Mutations at the interface between an antibody Fv and ClpS

The target is the bacterial ATP-dependent Clp protease adapter protein ClpS: MSTETLPETLPETVPESPDTVVTPDSRSRTGYMPLYRVIMWDDDVTTMEFVIRMLFKVFGKDYKTAERLMLEVHYTGSAHVDTLPLERAEFKVDQVHKAAALENYPFRCTIEPL

The starting Fv, with its heavy (HC) and light (LC) chains each numbered sequentially, is: VH: QVQLQESGPGLVKPSETLSLTCTVSGFSVSNAFVHWVRQAPGKGLEWLGVIYLDRFTHYNTPFTSRLTISVDTSKNQFSLKLSSVTAADTAVYYCARNVRHALLHWGQGTLVTVSS VL: EIVLTQSPDFQSVTPKEKVTITCRASQSVEDNLHWYQQKPDQSPKLLIKHASTLQSGIPSRFSGSGSGTDFTLTINSLEAEDAATYYCQQWKSLIRTFGQGTKLEIK

Backbone model:
Amino acid sequence: MSTETLPETLPETVPESPDTVVTPDSRSRTGYMPLYRVIMWDDDVTTMEFVIRMLFKVFGKDYKTAERLMLEVHYTGSAHVDTLPLERAEFKVDQVHKAAALENYPFRCTIEPL
Amino acid sequence: QVQLQESGPGLVKPSETLSLTCTVSGFSVSNAFVHWVRQAPGKGLEWLGVIYLDRFTHYNTPFTSRLTISVDTSKNQFSLKLSSVTAADTAVYYCARNVRHALLHWGQGTLVTVSS
Amino acid sequence: EIVLTQSPDFQSVTPKEKVTITCRASQSVEDNLHWYQQKPDQSPKLLIKHASTLQSGIPSRFSGSGSGTDFTLTINSLEAEDAATYYCQQWKSLIRTFGQGTKLEIK
């Protein structure tokens, strides 16, 4: 991860998953969508500033949390940065990959079952 | 060239606080993960914790209540404090710099004896 | 906590022989495992990164293999200077752990 200055523009945040018609049972009172982990991966090109920007703008993390997660990505090679229903995880990962492509970074996220 | 050197008192009394300094050169403390690792005489390596500035600190679980790792950017130094020591804390203490996930650069180590 | 268990704890070896040391993790660490060498009265020295990548300056007689939970360090033709204690270390977790060590001595 290298240090380089910010530019900025990211797509607007995506609304929550649509309401589901799933009737909850006695264990649960909400519609169920299986949850997935979103994982960010370290590389040798992407700047720390870019990763913080993605965590702040795409994943809605405050700055202290974004900095901590970015350092975890760098320290362990990857980090679990969010837990979301699949469609929302896919949308956010796509937004990160598009932003990374615009800045010519090889930065990648993956999605795995909880 | 990258160098790390541990320093501090070689003898500490039980129940007191063990305090060590790691003085570094050849890299900026502001851009480095530095670890502390210890080794009791005749025993294996035991990871104690890691620091990156005042923003990222993790301790090995048995030490969370007794261990403090800190950094002083003005002195280019890291510090370790271990409170309430017993004979079980007698060890050689190392500081080490993390490079690409591995502990590449190590200090020479300093022996601390906790003697009753 | 990810526990690393090395085997054997100790081995007396003859020069020029092949030596194999194993490291087993209590859960998958993928390839996030390093090997260190420690000679008497010295600091540890990095040998192998990411299970199998030889660190710069380390003789080619050293090699590493494995992924997930089972890892092996091999010394293909032991030299006298290879008498040391060898440690595996995982970096999958925020809390790093070392194996208990394998001591090699010359017969």
């Amino acid at each position: 991860m290298s240090t380089e200055t910010l530019p900025e523009t990211l797509p607007e945040t995506v609304p929550e998953s649509p309401d589901t018609v799933v009737t909850p049972d006695s264990r649960s009172r909400t519609g169920y969508m299986p949850l997935y982990r979103v994982i960010m991966w370290d590389d040798d090109v992407t700047t720390m500033e870019f990763v913080i920007r993605m965590l702040f703008k795409v994943f809605g993390k405050d700055y202290k949390t974004a900095e901590r997660l970015m350092l975890e990505v760098h320290y362990t090679g990857s980090a679990h940065v969010d837990t979301l229903p699949l469609e929302r995880a896919e949308f956010k990962v796509d937004q990160v990959h598009k932003a990374a492509a615009l800045e010519n970074y090889p930065f990648r996220c993956t999605i795995e079952p909880l | 060239q990258v160098q790390l050197q541990e320093s501090g008192p070689g003898l500490v009394k039980p129940s007191e606080t063990l305090s060590l300094t790691c003085t570094v050169s050849g890299f900026s403390v502001s851009n480095a993960f530095v670890h502390w690792v210890r080794q009791a005489p005749g025993k294996g390596l035991e990871w104690l914790g890691v620091i990156y500035l005042d923003r990222f600190t993790h301790y090995n679980t048995p030490f969370t209540s007794r261990l403090t790792i800190s950094v002083d950017t003005s002195k280019n130094q890291f510090s370790l404090k271990l409170s309430s020591v017993t004979a079980a804390d007698t060890a050689v203490y190392y500081c080490a710099r993390n490079v690409r996930h591995a502990l590449l650069h190590w200090g020479q180590g300093t022996l601390v004896t906790v003697s009753s | 906590e990810i526990v690393l268990t090395q085997s054997p704890d100790f081995q007396s070896v003859t020069p020029k022989e092949k030596v194999t040391i194993t490291c087993r993790a209590s859960q998958s660490v993928e390839d996030n495992l390093h090997w260190y060498q420690q000679k008497p009265d010295q600091s540890p020295k990095l040998l192998i990164k990411h299970a199998s990548t030889l660190q710069s300056g380390i003789p080619s007689r050293f090699s590493g293999s494995g992924s997930g939970t089972d890892f092996t360090l091999t010394i293909n033709s032991l030299e006298a200077e290879d008498a040391a204690t060898y440690y595996c270390q995982q970096w999958k977790s925020l809390i790093r752990t070392f194996g208990q060590g394998t001591k090699l001595e010359i017969k």

All structures and binding effects described here are computed, and would need experiments to confirm them.

The mutant LC L94→P + LC R96→H has greatly decreased predicted affinity relative to the start. LC L94 lies against ClpS E72 and Y75, and its backbone hydrogen-bonds to Y75, while LC R96 packs against that tyrosine and bonds to its side chain and backbone. The mutant cannot be placed reliably, plausibly because proline lacks a backbone NH and histidine lacks arginine's reach.

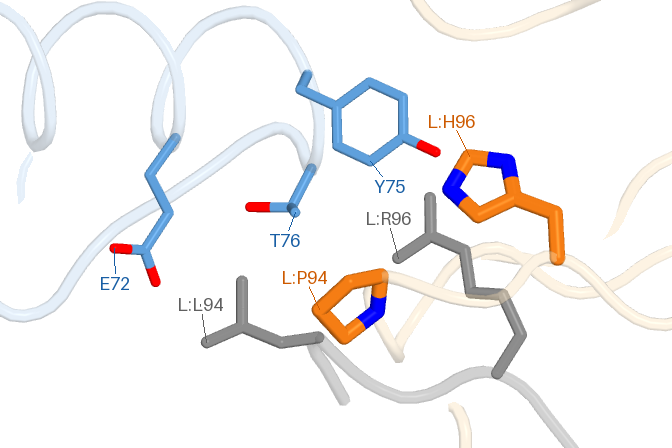
LC L94→P + LC R96→H, with old side chains gray, new ones orange, and ClpS E72, Y75 and T76 blue. In every panel, a dashed line is a polar contact in that particular model; the text goes by what most predictions agree on, which may be fewer bonds.

The binder is changed by HC N98→Q, and predicted binding is impaired. The asparagine only grazes ClpS Y75, yet the longer amide leaves no dependable model of the complex, which suggests a poor fit in these surroundings.

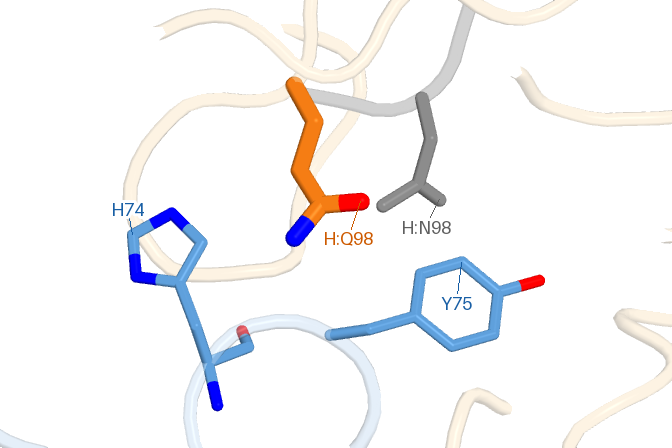
HC N98→Q beside ClpS H74 and Y75.

For HC F33→H + HC R55→N, predicted affinity falls steeply. HC F33 rests on ClpS L71, H74 and Y75, and HC R55 forms a salt bridge with ClpS E67. With a hydrophobic ring and a positive charge both replaced, the binding mode becomes uncertain, and either loss could be responsible.

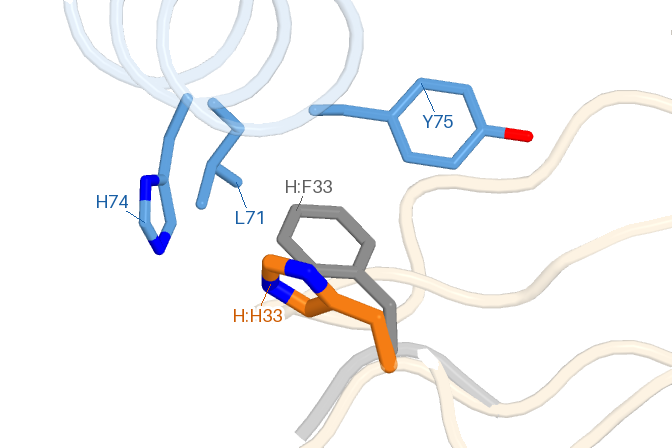
HC F33→H laid onto the earlier pose, with ClpS L71, H74 and Y75.

The mutant LC W91→S has increased predicted affinity and replaces the start as the working design. Serine keeps little of the tryptophan's contact with ClpS T76, and LC R96 loses its bond to the ClpS Y75 side chain. However, HC R100 gains packing against ClpS D44, and HC H101 now packs and hydrogen-bonds with ClpS D42. Removing the bulky indole may let CDR-H3 settle against this acidic loop.

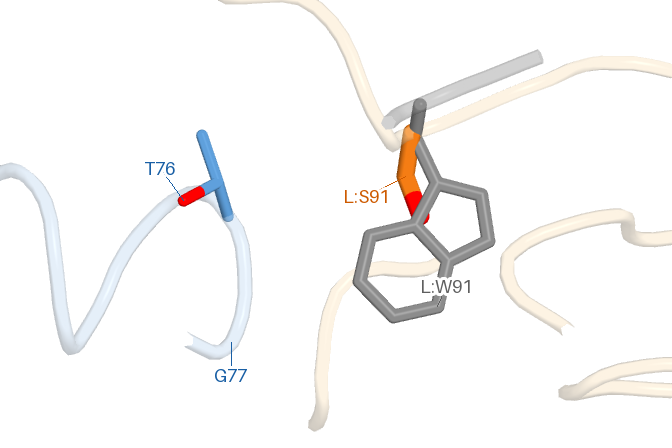
LC W91→S beside ClpS T76 and G77.

Introducing HC F56→R severely impairs predicted binding. The phenylalanine covers L71, E72 and Y75 on a ClpS helix, whereas arginine yields no trustworthy arrangement. A flexible, charged side chain seems a poor substitute for the ring, even with a glutamate nearby.

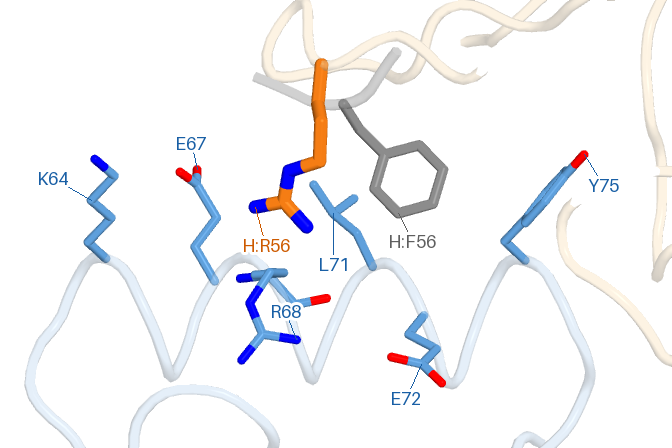
HC F56→R laid onto the earlier pose, with ClpS R68, L71, E72 and Y75 among the residues drawn.

With HC R100→N, expected affinity falls far below that of the working design. The arginine packs and forms a salt bridge with ClpS D44, and the mutant has no well-defined position. A short, neutral amide presumably cannot replace that ion pair.

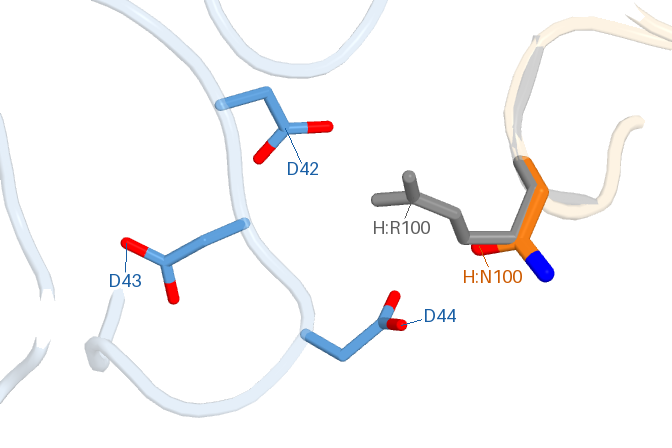
HC R100→N laid onto the earlier pose, near ClpS D42, D43 and D44.

The mutant HC F56→L has decreased predicted affinity. Leucine still reaches ClpS L71 but loses E72 and Y75, and HC F33 also comes away from ClpS L71. The penalty is milder than with arginine, suggesting that hydrophobicity helps but the ring's breadth also counts.

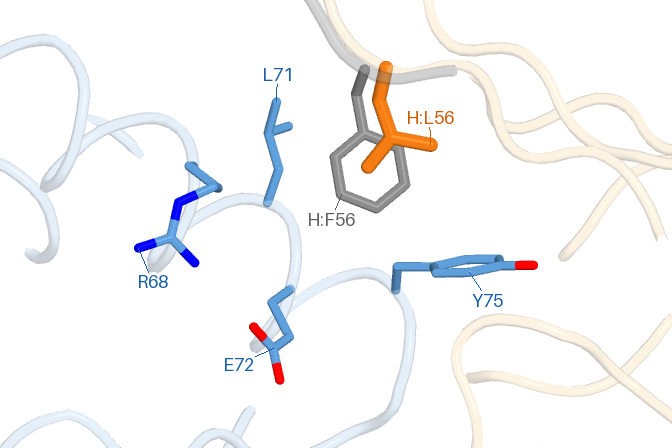
HC F56→L beside ClpS R68, L71, E72 and Y75.

The binder is changed by LC E30→R, and predicted binding is enhanced, so the mutation joins the working design. The glutamate has no lasting contact with the target, whereas arginine lies against ClpS W41 and forms a salt bridge with E112. The longer, oppositely charged side chain appears to suit this aromatic and acidic patch.

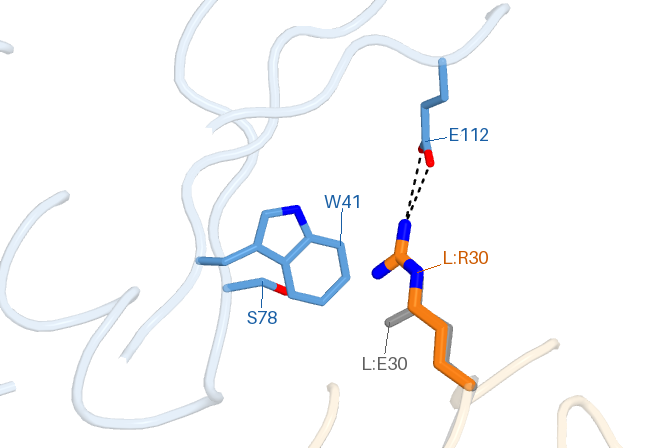
LC E30→R, with the old binder laid onto the new pose, near ClpS W41, S78 and E112.

For HC F33→D + LC S93→N, computed affinity drops sharply. The aspartate trades packing against ClpS L71, H74 and Y75 for a hydrogen bond to H74, while LC position 93 stays marginal. HC Y52 shifts from ClpS L71 to Y75, which HC H58 also meets, and HC R55 loses ClpS E67. Loss of the ring is the likelier cause, although neither mutation is tested alone.

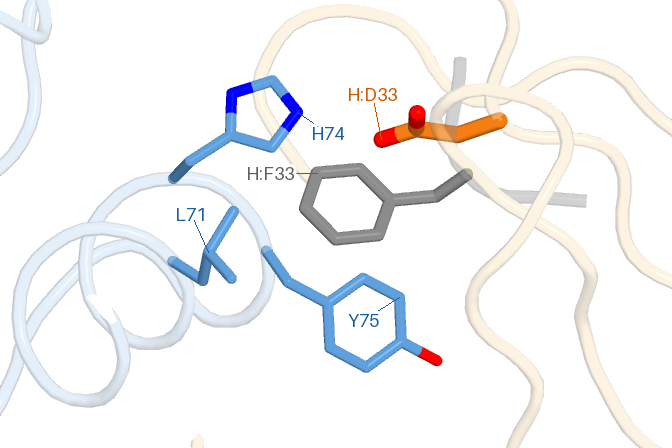
HC F33→D beside ClpS L71, H74 and Y75.

The mutant HC N31→S roughly matches the working design in predicted affinity and is not kept. The asparagine hydrogen-bonds to the backbone of ClpS T3, and serine makes no persistent contact. This bond near the target's N terminus therefore seems to contribute little.

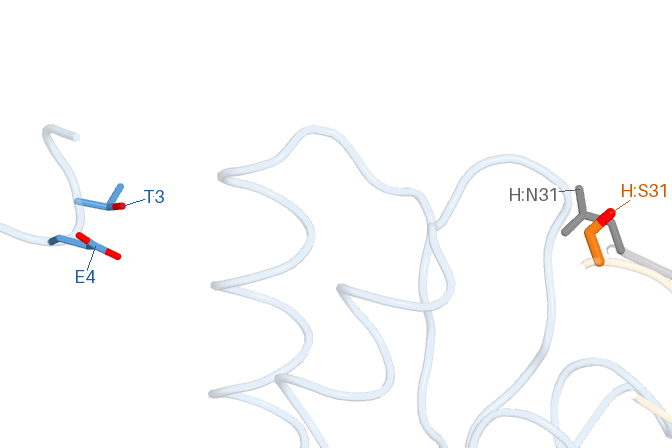
HC N31→S beside ClpS T3 and E4.

Introducing HC F56→M + LC N32→L greatly impairs modelled binding. LC N32 only brushes ClpS T76, while HC F56 spreads across the target helix, and the mutant cannot be positioned with confidence. The other substitutions at HC 56 point to the missing ring, though the leucine may share the blame.

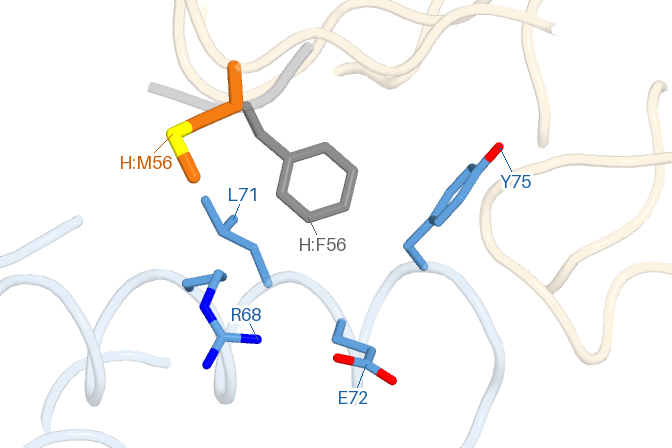
HC F56→M laid onto the earlier pose, with ClpS R68, L71, E72 and Y75.

With HC R55→D + LC S91→L, predicted affinity falls a long way. HC R55 touches ClpS L6 and pairs with E67, LC S91 scarcely reaches ClpS T76, and no reliable complex emerges once both are replaced. Aspartate may repel the glutamate, and leucine may restore unwelcome bulk, but the effects cannot be separated.

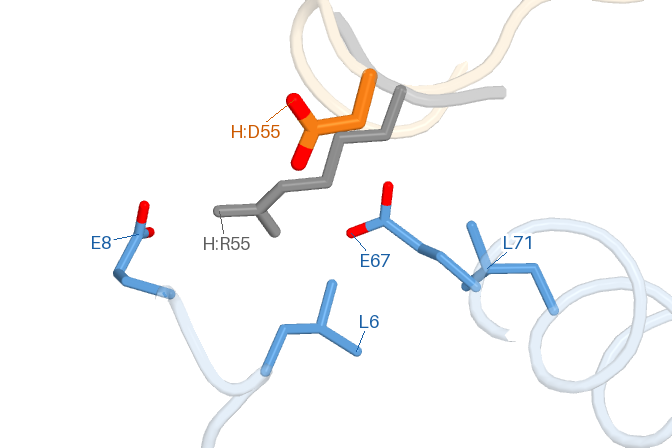
HC R55→D laid onto the earlier pose, with ClpS L6, E8, E67 and L71.

The mutant LC S93→E + LC R96→W has about the same predicted affinity as the working design, which is retained. LC position 93 skims ClpS Y75 and T76 either way. Tryptophan preserves the packing against ClpS Y75 and hydrogen-bonds to its side chain instead of its backbone, which may be an even exchange.

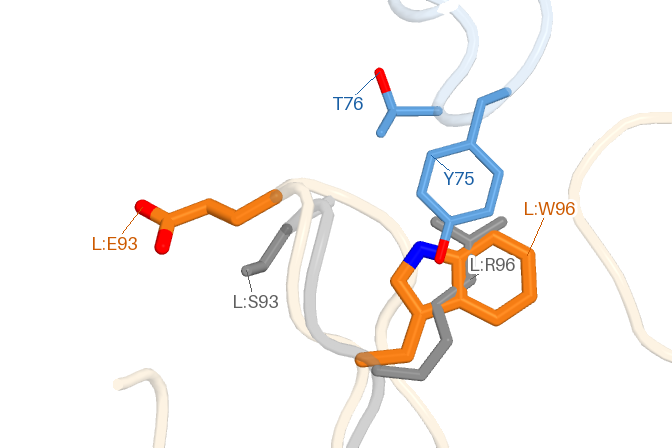
LC S93→E + LC R96→W beside ClpS Y75 and T76.

The binder is changed by HC F33→I, and a large impairment of binding is predicted. The ring's contacts with ClpS L71, H74 and Y75 give way to an unresolved binding mode. Since isoleucine is also hydrophobic, the flat shape of phenylalanine probably matters here.

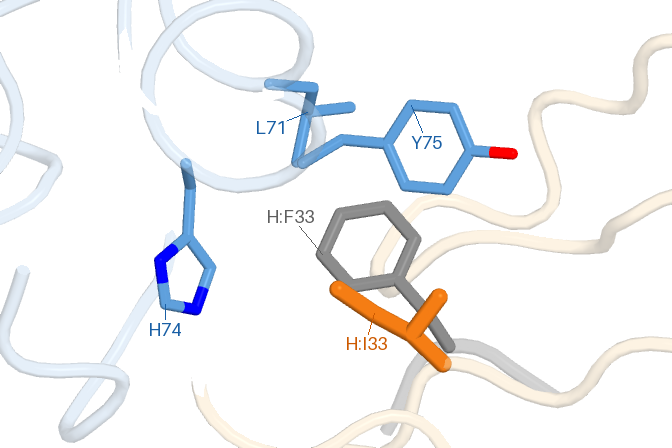
HC F33→I laid onto the earlier pose, with ClpS L71, H74 and Y75.

For HC N98→Q, now made alongside LC S91 and LC R30, expected affinity falls markedly. The asparagine again makes only glancing contact with ClpS Y75, and the mutant again lacks a credible placement. So faint a contact does not explain the size of the loss.

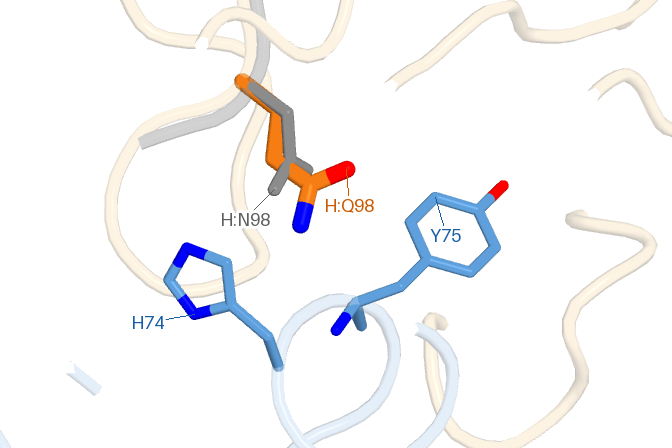
HC N98→Q laid onto the earlier pose, with ClpS H74 and Y75.

The mutant HC H58→I + HC N98→Q has increased predicted affinity, and both mutations enter the working design. HC H58 has no steady partner and its replacement just reaches ClpS R68, but HC Q98 now packs against ClpS Y75 and hydrogen-bonds to its backbone. Because glutamine alone is unfavorable, isoleucine appears to enable this arrangement, though the contacts do not show how. The isoleucine is not tested by itself.

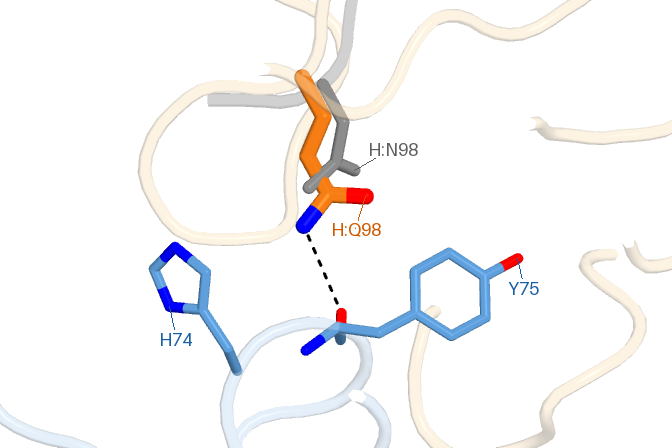
HC N98→Q beside ClpS H74 and Y75.

Introducing HC Y52→F strongly impairs predicted binding. The tyrosine sits against ClpS M48 and L71, whereas phenylalanine meets L71 and Y75, and HC Q98 loses its packing against ClpS Y75. The hydroxyl may help orient the ring, although it shows no hydrogen bond to the target.

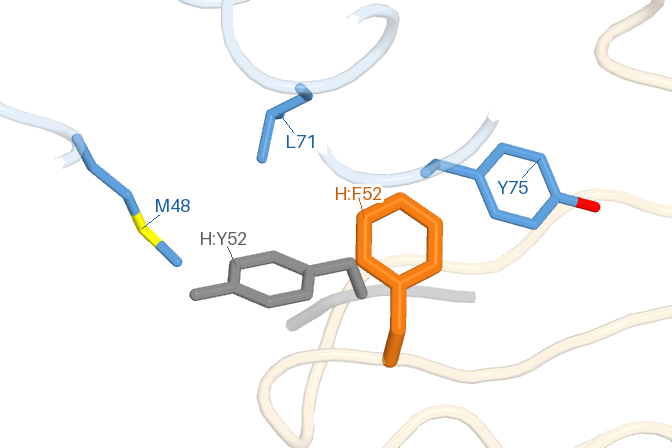
HC Y52→F beside ClpS M48, L71 and Y75.

With HC F33→T + LC S93→R, computed affinity falls heavily. HC F33 here covers ClpS H74 and Y75, LC S93 hardly meets ClpS T76, and the mutant's position is indeterminate. Small, polar threonine is the likelier cause given the other results at HC 33, but the arginine may contribute.

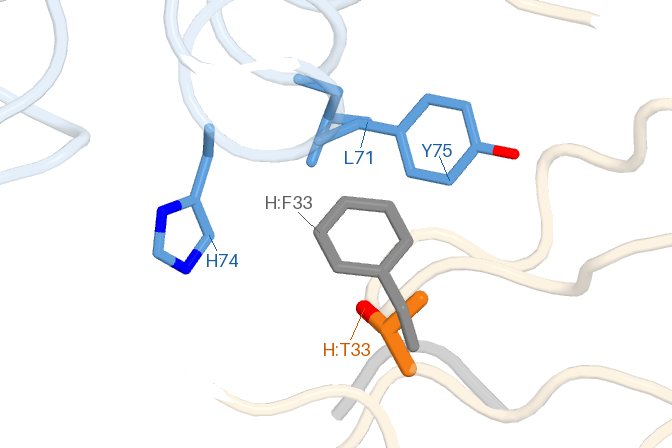
HC F33→T laid onto the earlier pose, with ClpS L71, H74 and Y75.

The best design, predicted to bind far better than the start, carries HC H58→I + HC N98→Q + LC E30→R + LC W91→S: VH: QVQLQESGPGLVKPSETLSLTCTVSGFSVSNAFVHWVRQAPGKGLEWLGVIYLDRFTIYNTPFTSRLTISVDTSKNQFSLKLSSVTAADTAVYYCARQVRHALLHWGQGTLVTVSS VL: EIVLTQSPDFQSVTPKEKVTITCRASQSVRDNLHWYQQKPDQSPKLLIKHASTLQSGIPSRFSGSGSGTDFTLTINSLEAEDAATYYCQQSKSLIRTFGQGTKLEIK

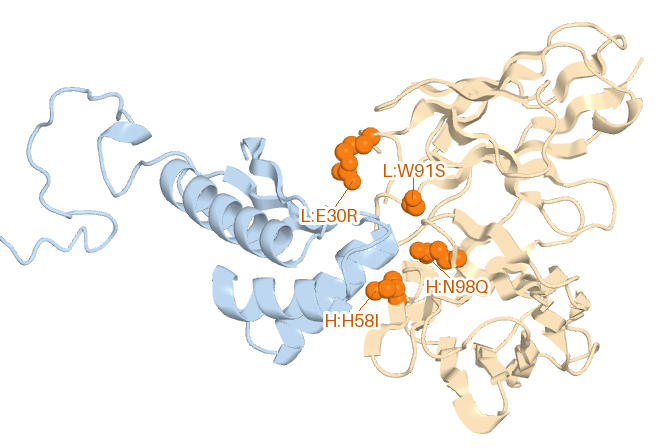
The whole final complex, with ClpS pale blue, the binder pale orange, and side chains that differ from the start as orange spheres.

The predictions favor a binder that surrounds ClpS Y75 and covers its helix. HC F33, H35, V50 and F56 pack around this tyrosine, while HC Q98, LC L94 and LC R96 add both packing and hydrogen bonds. Phenylalanine is preferred at HC 33 and 56, and tyrosine at HC 52, beside ClpS M48 and L71. Glutamine at HC 98 is favored only together with isoleucine at HC 58.

Around this core, the models favor arginine at HC 55 and HC 100, opposite ClpS E67 and D44, with HC H101 bonding to ClpS D42. Arginine also suits LC 30, where in the best design it lies on ClpS W41 and hydrogen-bonds to S78 rather than pairing with E112. A small side chain is preferred at LC 91, while HC 31 tolerates serine, and LC 96 accepts tryptophan alongside LC E93. The changes to avoid are replacing the aromatic rings over the helix, removing the HC Y52 hydroxyl, neutralizing or reversing the charges that face the target's acids, and combining proline at LC 94 with histidine at LC 96.